Side-chain edits in a nanobody directed at a Catellatospora matrixin

An asparagine closed the target chain, presenting both a side-chain amide and a terminal backbone to an approaching binder. The target was a matrixin from Catellatospora, possibly a single domain of the protein, and the binder was a nanobody (VHH) of 113 residues. Nothing was measured at the bench: every structure and outcome described here came from computational prediction.

Target sequence: MALPAFSVKPYDYNSLWQVPMDRALSAWNVTPTPVWITKSSSAKSIIVAQQYPGKTWFGLYTPHGSKPDRYFDIKLNSLEISKATTNFDKFVQYNLVHELGHALSLIDNPVTSQVSIMKYGVDFNLYYVPQQYDINDVNNYYN

Starting nanobody: DVQLVESGGGLVQPGGSLRLSCAASESIFKGNTMAWYRQGPGEQRELVAVITSRGYTRYADSVKGRFTISRDNAKNMVYLLMSNLRPEDTAVYYCNRKGGEPWGQGTQVTVSS

Predicted complex (target, then binder):
Amino acid sequence: MALPAFSVKPYDYNSLWQVPMDRALSAWNVTPTPVWITKSSSAKSIIVAQQYPGKTWFGLYTPHGSKPDRYFDIKLNSLEISKATTNFDKFVQYNLVHELGHALSLIDNPVTSQVSIMKYGVDFNLYYVPQQYDINDVNNYYN
Amino acid sequence: DVQLVESGGGLVQPGGSLRLSCAASESIFKGNTMAWYRQGPGEQRELVAVITSRGYTRYADSVKGRFTISRDNAKNMVYLLMSNLRPEDTAVYYCNRKGGEPWGQGTQVTVSS
Repeated sequence: MALPAFSVKPYDYNSLWQVPMDRALSAWNVTPTPVWITKSSSAKSIIVAQQYPGKTWFGLYTPHGSKPDRYFDIKLNSLEISKATTNFDKFVQYNLVHELGHALSLIDNPVTSQVSIMKYGVDFNLYYVPQQYDINDVNNYYN
Repeated sequence: DVQLVESGGGLVQPGGSLRLSCAASESIFKGNTMAWYRQGPGEQRELVAVITSRGYTRYADSVKGRFTISRDNAKNMVYLLMSNLRPEDTAVYYCNRKGGEPWGQGTQVTVSS
């Protein structure tokens, strides 16, 4: 809990996926928070984009292990994402920003009138990076 | 008005040590995570170390065990103690609040091979 800093195993996709996925990591890293997400070949945590037939979610965060050896996987459902929108790159980025919020201990649907990337139904064409509410939430937790 | 002043850089031999200082305005410093960044020739600026307002620290893998970030909250100062310096540490070093702008002038560190 001391720092919202972790590594993920490097992933290697074509530019259609790679670019918005890398932008999601950068979107958290540039915030005025102690968040620091890196890639390391030795990391246990993974981010994977692939088809999940029969599943309706766009992204899924799953925590693993116990302290001090906690890690996670984040799955992006390429089948559902590709069907959902013509603005593919922002939707990929939004979904990964949202799931990384869970890796930072943020919960779904915070009780607030402010925009948050953790709320369901946010307009991802406008809101695909951490918002001021999310930044404040992280800073209250970790700064 | 000047909001960030880095100092303490210089020319050192491999294996040497330097202590960088950063004087920050209260608005940049107070209550914020502070960071050191560096930019080598032809490179993008990269994060080197962070320190939260409560004093928790984290380092880039390339400097872990060799560099120490610290802060003096009474003086709005941030420091970077660099030891066992290597030629690849050659860069302009900048401090700021994490994710912040604008930047100071930075301080040049040159480690001769």

Residues were numbered sequentially along each chain, without an antibody numbering scheme. In the starting model, the nanobody's CDR1 and CDR2 gathered around the target's terminal Asn143, CDR2 and the framework lay against target Trp36, and CDR3 met the stretch from target Asn29 to Val35. Each candidate was built from, and compared with, the current lead, initially the starting nanobody.

(1) The first edit was Arg58Asn, in CDR2. The arginine had hydrogen-bonded to the backbone of target Ala5 and rested against Ala5 and Trp36. The candidate ranked higher and became the current lead. Asn58 kept the contact with Trp36 but gave up those with Ala5. A compact, neutral side chain may have been easier to accommodate beside the indole ring than a long, charged one, although the contacts alone did not explain the gain.

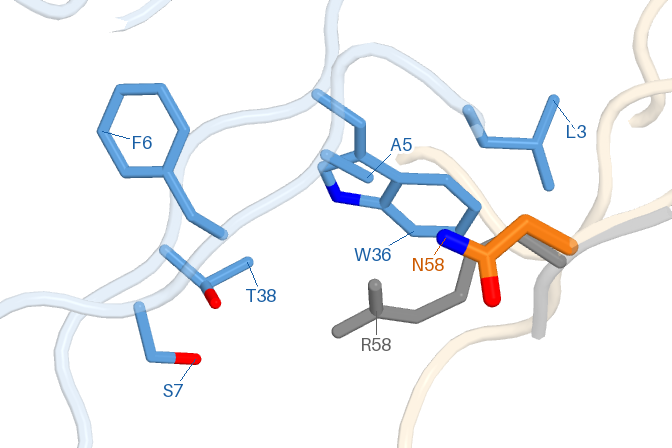
Arg58Asn beside target Leu3, Ala5 and Trp36, with the old side chain in gray, the new one in orange and target residues in blue. Each close-up shows one of several predicted models, with close polar atoms joined by dashes; the text goes by what most predictions agree on, which may be fewer bonds.

(2) Gly31Ser/Lys98Trp altered CDR1 and CDR3 together. Gly31 had made a backbone hydrogen bond to target Asn143, while Lys98 had bonded to the backbones of target Asn29, Thr31, Thr33 and Val35 and leaned on target Thr33. The pair was predicted to destabilize the complex severely and was discarded. The model could not place this candidate reliably, so no new contacts could be assigned. A lysine ammonium group can serve several converging carbonyl oxygens, which a bulky indole cannot, but the serine may also have contributed.

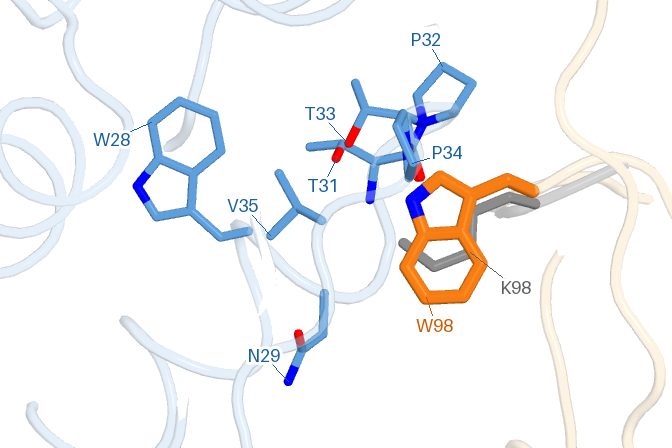
Lys98Trp, with the variant laid onto the earlier design's pose, near target Asn29, Thr31, Thr33 and Val35.

(3) Arg54Val replaced a CDR2 arginine that, in the current lead, lay against target Met1 and Asn143 and hydrogen-bonded to the Asn143 backbone. This edit was computed to be unfavorable and was not kept. Val54 only grazed Asn143. Valine has neither the reach nor the hydrogen-bond donors of arginine, and it probably left the end of the target chain without one of its polar partners.

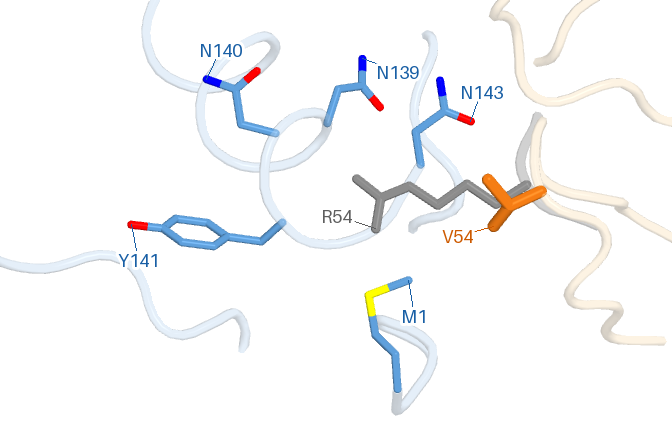
Arg54Val with target Met1, Tyr141 and Asn143.

(4) The next candidate carried Thr33Val/Tyr59Arg. The nanobody's Thr33, in CDR1, had packed against target Thr33 and Pro34 and formed hydrogen bonds with Asn143, one involving backbone; Tyr59, in CDR2, had scarcely reached target Trp36. The combination ranked higher, and both edits passed into the current lead. Val33 sat against all three of the threonine's partners, without the hydrogen bonds, while Arg59 remained marginal to Trp36. Elsewhere, nanobody Ser53 gained a hydrogen bond to Asn143, and Lys98 came to rest on target Pro32. Exchanging a hydroxyl for a methyl plausibly suited the proline surface, with Ser53 taking over the polar role, but neither edit was tested alone.

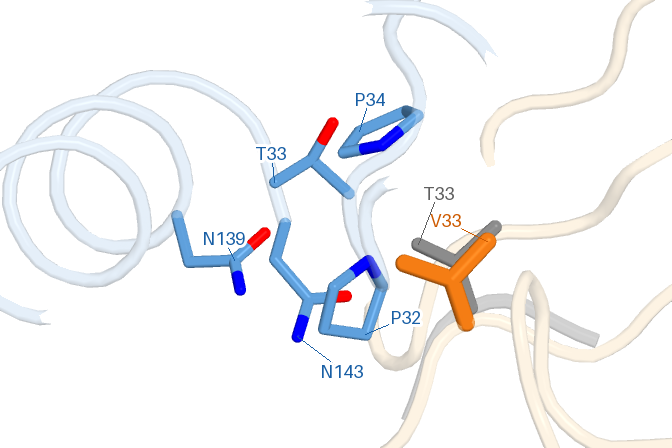
Thr33Val in the nanobody, facing target Thr33, Pro34 and Asn143.

(5) Tyr56Val removed a CDR2 aromatic ring that had rested on target Leu3. The ranking was essentially unchanged, and the current lead kept its tyrosine. Val56 also packed against Leu3, although nanobody Arg54 lost a hydrogen bond to the backbone of target Tyr141. A small hydrophobic group apparently served this leucine about as well as the ring.

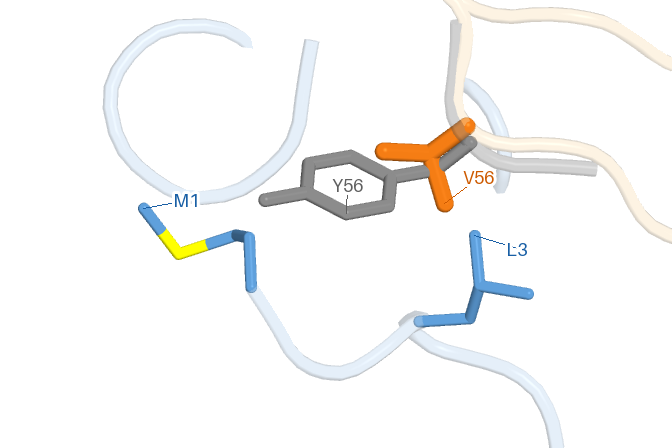
Tyr56Val next to target Met1 and Leu3.

(6) Thr57Ser trimmed a methyl group from the neighboring CDR2 residue, which had only brushed target Leu3. The edit was computed to be roughly neutral and was not adopted. Ser57 made the same glancing contact, suggesting that the methyl contributed little to the interface.

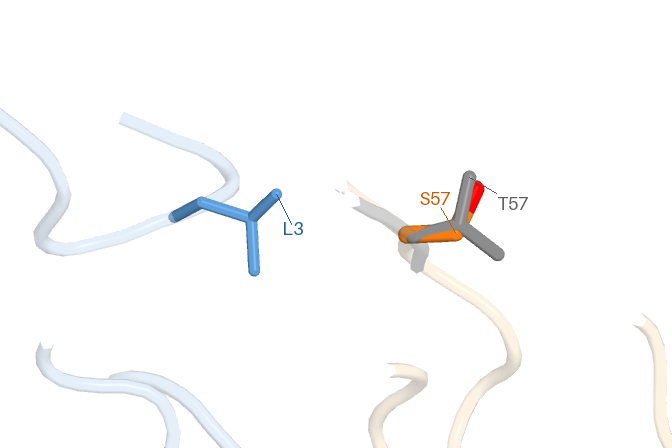
Thr57Ser and target Leu3.

(7) Ser53Pro changed a CDR2 serine that held target Asn143 through both backbone and side-chain hydrogen bonds. The candidate ranked far lower and was set aside. Pro53 hardly met Asn143, and nanobody Gly31, Val33 and Thr52 all lost their contacts with that residue. Proline lacks both a hydroxyl and a backbone NH, and it constrains the loop. The breadth of the loss suggested that these residues held the terminal asparagine cooperatively.

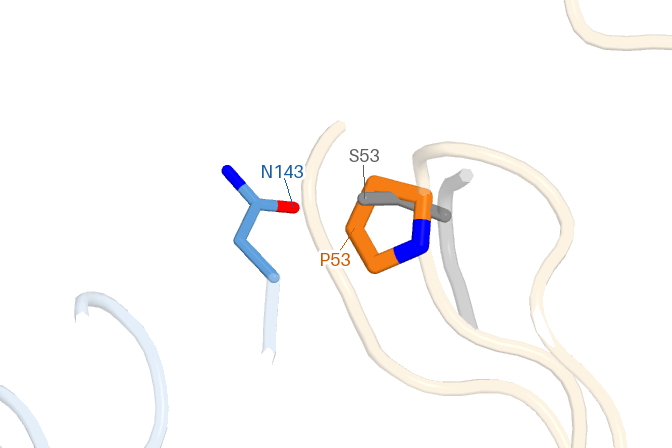
Ser53Pro and target Asn143.

(8) In Gly31Ala/Tyr56Gln, the residues replaced were the CDR1 glycine bonded through backbone to target Asn143 and the CDR2 tyrosine lying on target Leu3. Together the edits were predicted to destabilize the complex, and the current lead stood. Gln56 retained the Leu3 contact and added a hydrogen bond to the backbone of target Met1. Ala31, however, had no persistent target contact, nanobody Val33 lost Asn143, and Thr52 lost both Pro34 and Asn143. Because the losses clustered around Asn143, the added methyl at position 31 seemed the likelier cause, though the edits were not separated.

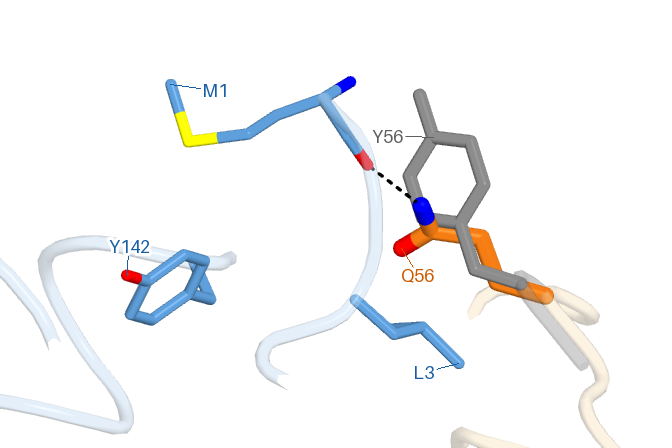
Tyr56Gln with target Met1, Leu3 and Tyr142.

(9) Arg59Leu/Lys98Thr replaced the arginine at the fringe of target Trp36 and the lysine that bonded to four target backbone positions and packed on Pro32. The result was computed to be highly unfavorable, and neither edit was retained. No trustworthy binding arrangement emerged. Threonine is short and uncharged, so it probably could not reach or satisfy the carbonyls that lysine had served. Both candidates lacking Lys98 had thus lost a defined pose, although each carried a second edit.

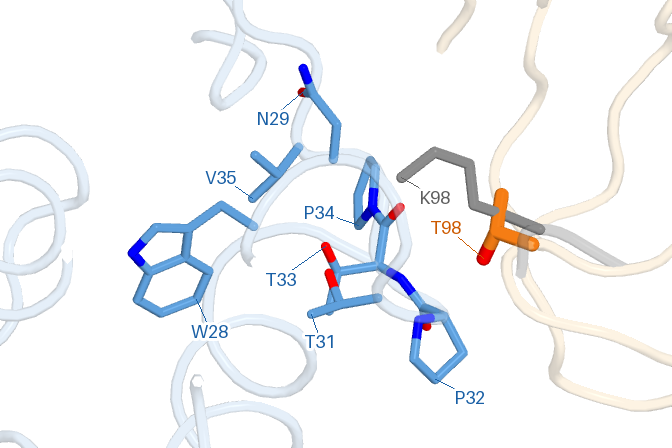
Lys98Thr, with the variant superposed on the earlier design's pose, near target Asn29, Thr31, Pro32, Thr33 and Val35.

(10) Val50Leu lengthened a CDR2 side chain that had packed against target Trp36. It was predicted to stabilize the complex, and the candidate became the current lead. Leu50 touched Pro34 as well as Trp36. The extra carbon evidently let one side chain span two nonpolar rings, probably covering more hydrophobic surface without burying a polar group.

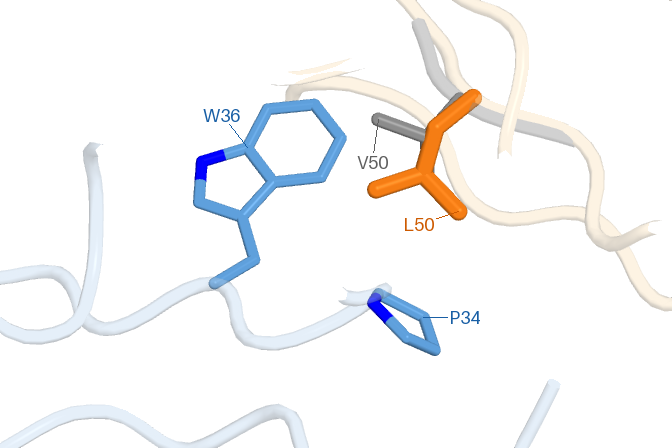
Val50Leu beside target Pro34 and Trp36.

(11) Thr52His introduced an imidazole where a CDR2 threonine had nestled against target Pro34 and Asn143. This candidate ranked much lower and was dropped. His52 kept only Pro34, and nanobody Gly31, Val33 and Ser53 each lost an interaction with Asn143. A new hydrogen bond from Tyr56 to the backbone of target Tyr142 did not compensate. The larger ring likely crowded the terminal asparagine out of position.

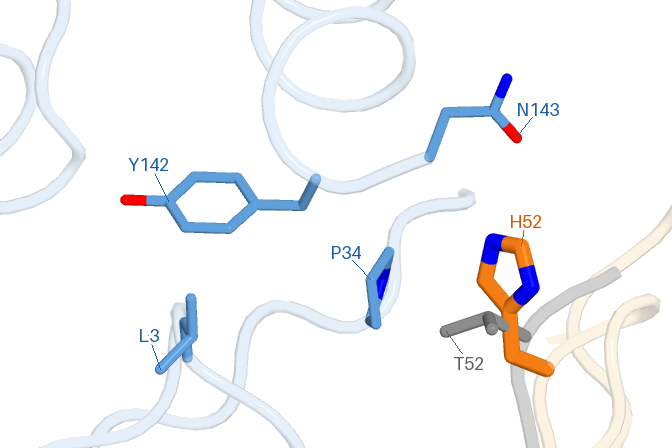
Thr52His among target Leu3, Pro34, Tyr142 and Asn143.

(12) Arg59Leu was then examined alone, again replacing a residue that only skimmed target Trp36. It ranked about level with the current lead, which retained Arg59. Leu59 was just as peripheral. This tolerance pointed to Lys98Thr as the cause of the loss in the ninth candidate, although the lead had since acquired Leu50.

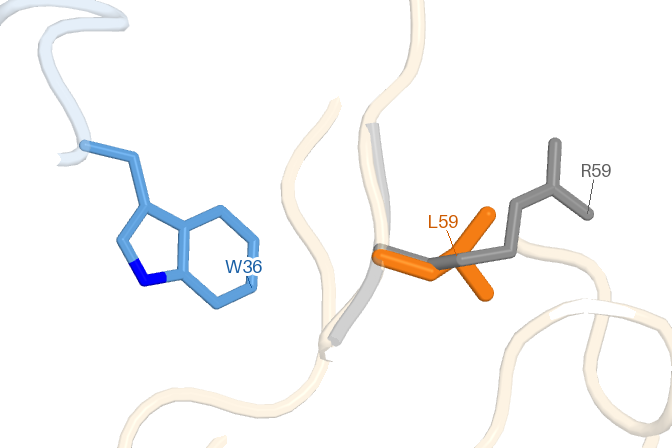
Arg59Leu and target Trp36.

(13) Arg54Leu/Arg59Ile exchanged two CDR2 arginines for aliphatic residues. Arg54 had bonded to the backbones of target Tyr141 and Asn143 and packed on Asn143, whereas Arg59 lay at the edge of Trp36. The candidate ranked lower and was not carried forward. Leu54 preserved the packing but neither hydrogen bond, and Ile59 stayed marginal. Given the earlier results at both positions, the missing donors at position 54 were the more probable explanation.

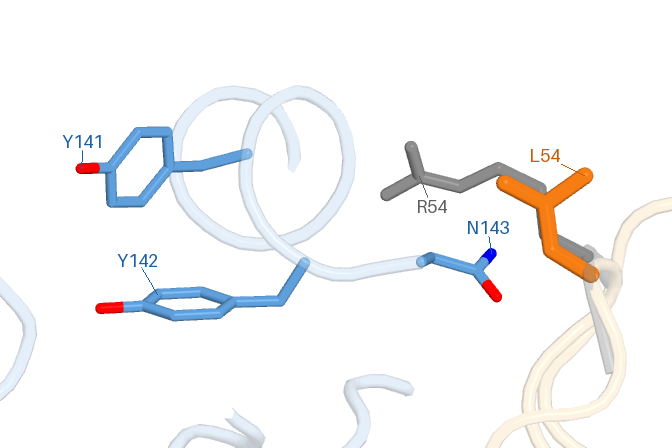
Arg54Leu with target Tyr141, Tyr142 and Asn143.

(14) Arg59Val placed a small, branched side chain where the arginine had made its faint contact with target Trp36. No appreciable change in stability was predicted, and the current lead remained. Val59 likewise had little contact with the tryptophan, consistent with a position largely outside the interface.

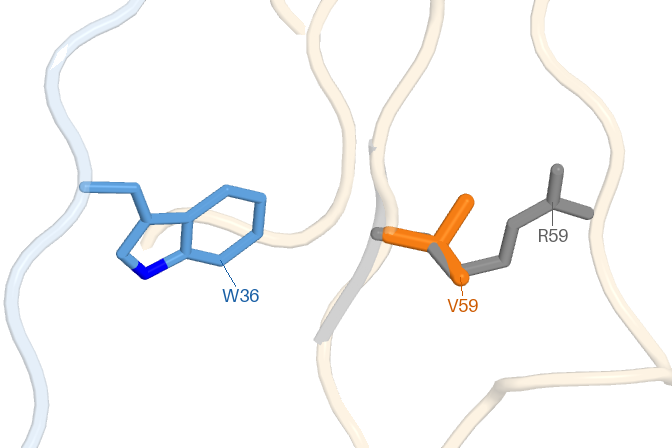
Arg59Val and target Trp36.

(15) Arg54Asn substituted a short, neutral amide for the arginine that bonded to the backbones of target Tyr141 and Asn143. The edit was computed to be strongly unfavorable and was rejected. Asn54 scarcely reached Asn143; nanobody Ser53 lost its bond to the Asn143 backbone and Asn58 lost a contact with target Leu3, while Tyr56 gained one with Pro4. Polarity alone was therefore insufficient. Taken with the valine and leucine variants, this suggested that the position needed arginine's length together with its charged donors.

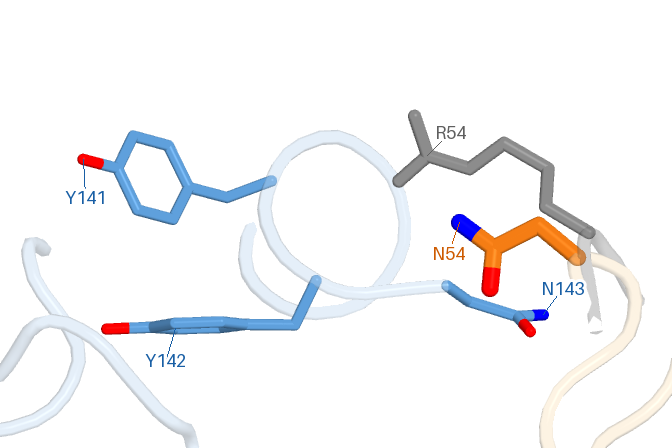
Arg54Asn with target Tyr141, Tyr142 and Asn143.

The best design overall was the tenth candidate, which carried Thr33Val/Val50Leu/Arg58Asn/Tyr59Arg. It ranked far higher than the starting nanobody, and its interface was predicted with confidence.

Final nanobody: DVQLVESGGGLVQPGGSLRLSCAASESIFKGNVMAWYRQGPGEQRELVALITSRGYTNRADSVKGRFTISRDNAKNMVYLLMSNLRPEDTAVYYCNRKGGEPWGQGTQVTVSS

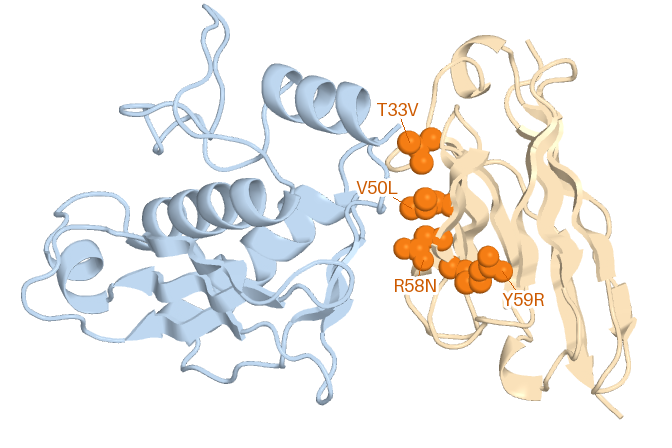
The whole final complex, with the target in pale blue, the nanobody in pale orange and side chains that differ from the start as orange spheres.

The predictions favored a binder that engaged three features of this target. The first was the backbone from Asn29 to Val35, best served by a long, cationic donor such as nanobody Lys98; neither candidate with tryptophan or threonine there kept a reliable pose. The second was the terminal Asn143, enclosed by nanobody Gly31, Val33, Thr52 and Ser53, with Arg54 reaching the backbones of Tyr141 and Asn143. Here the models disfavored bulk at position 52, proline at 53, shorter neutral residues at 54 and, less certainly, any side chain at 31. That terminus might not be free if the chain continues in the full protein.

The third feature was the nonpolar surface of target Pro34 and Trp36, covered by nanobody Val33, Leu50 and the framework residues Leu47 and Ala60. On this surface the predictions preferred leucine to valine at position 50, and asparagine to arginine at the adjoining position 58. Valine at 56, serine at 57 and leucine or valine at 59 made little difference, leaving these as the positions where variation was expected to cost least.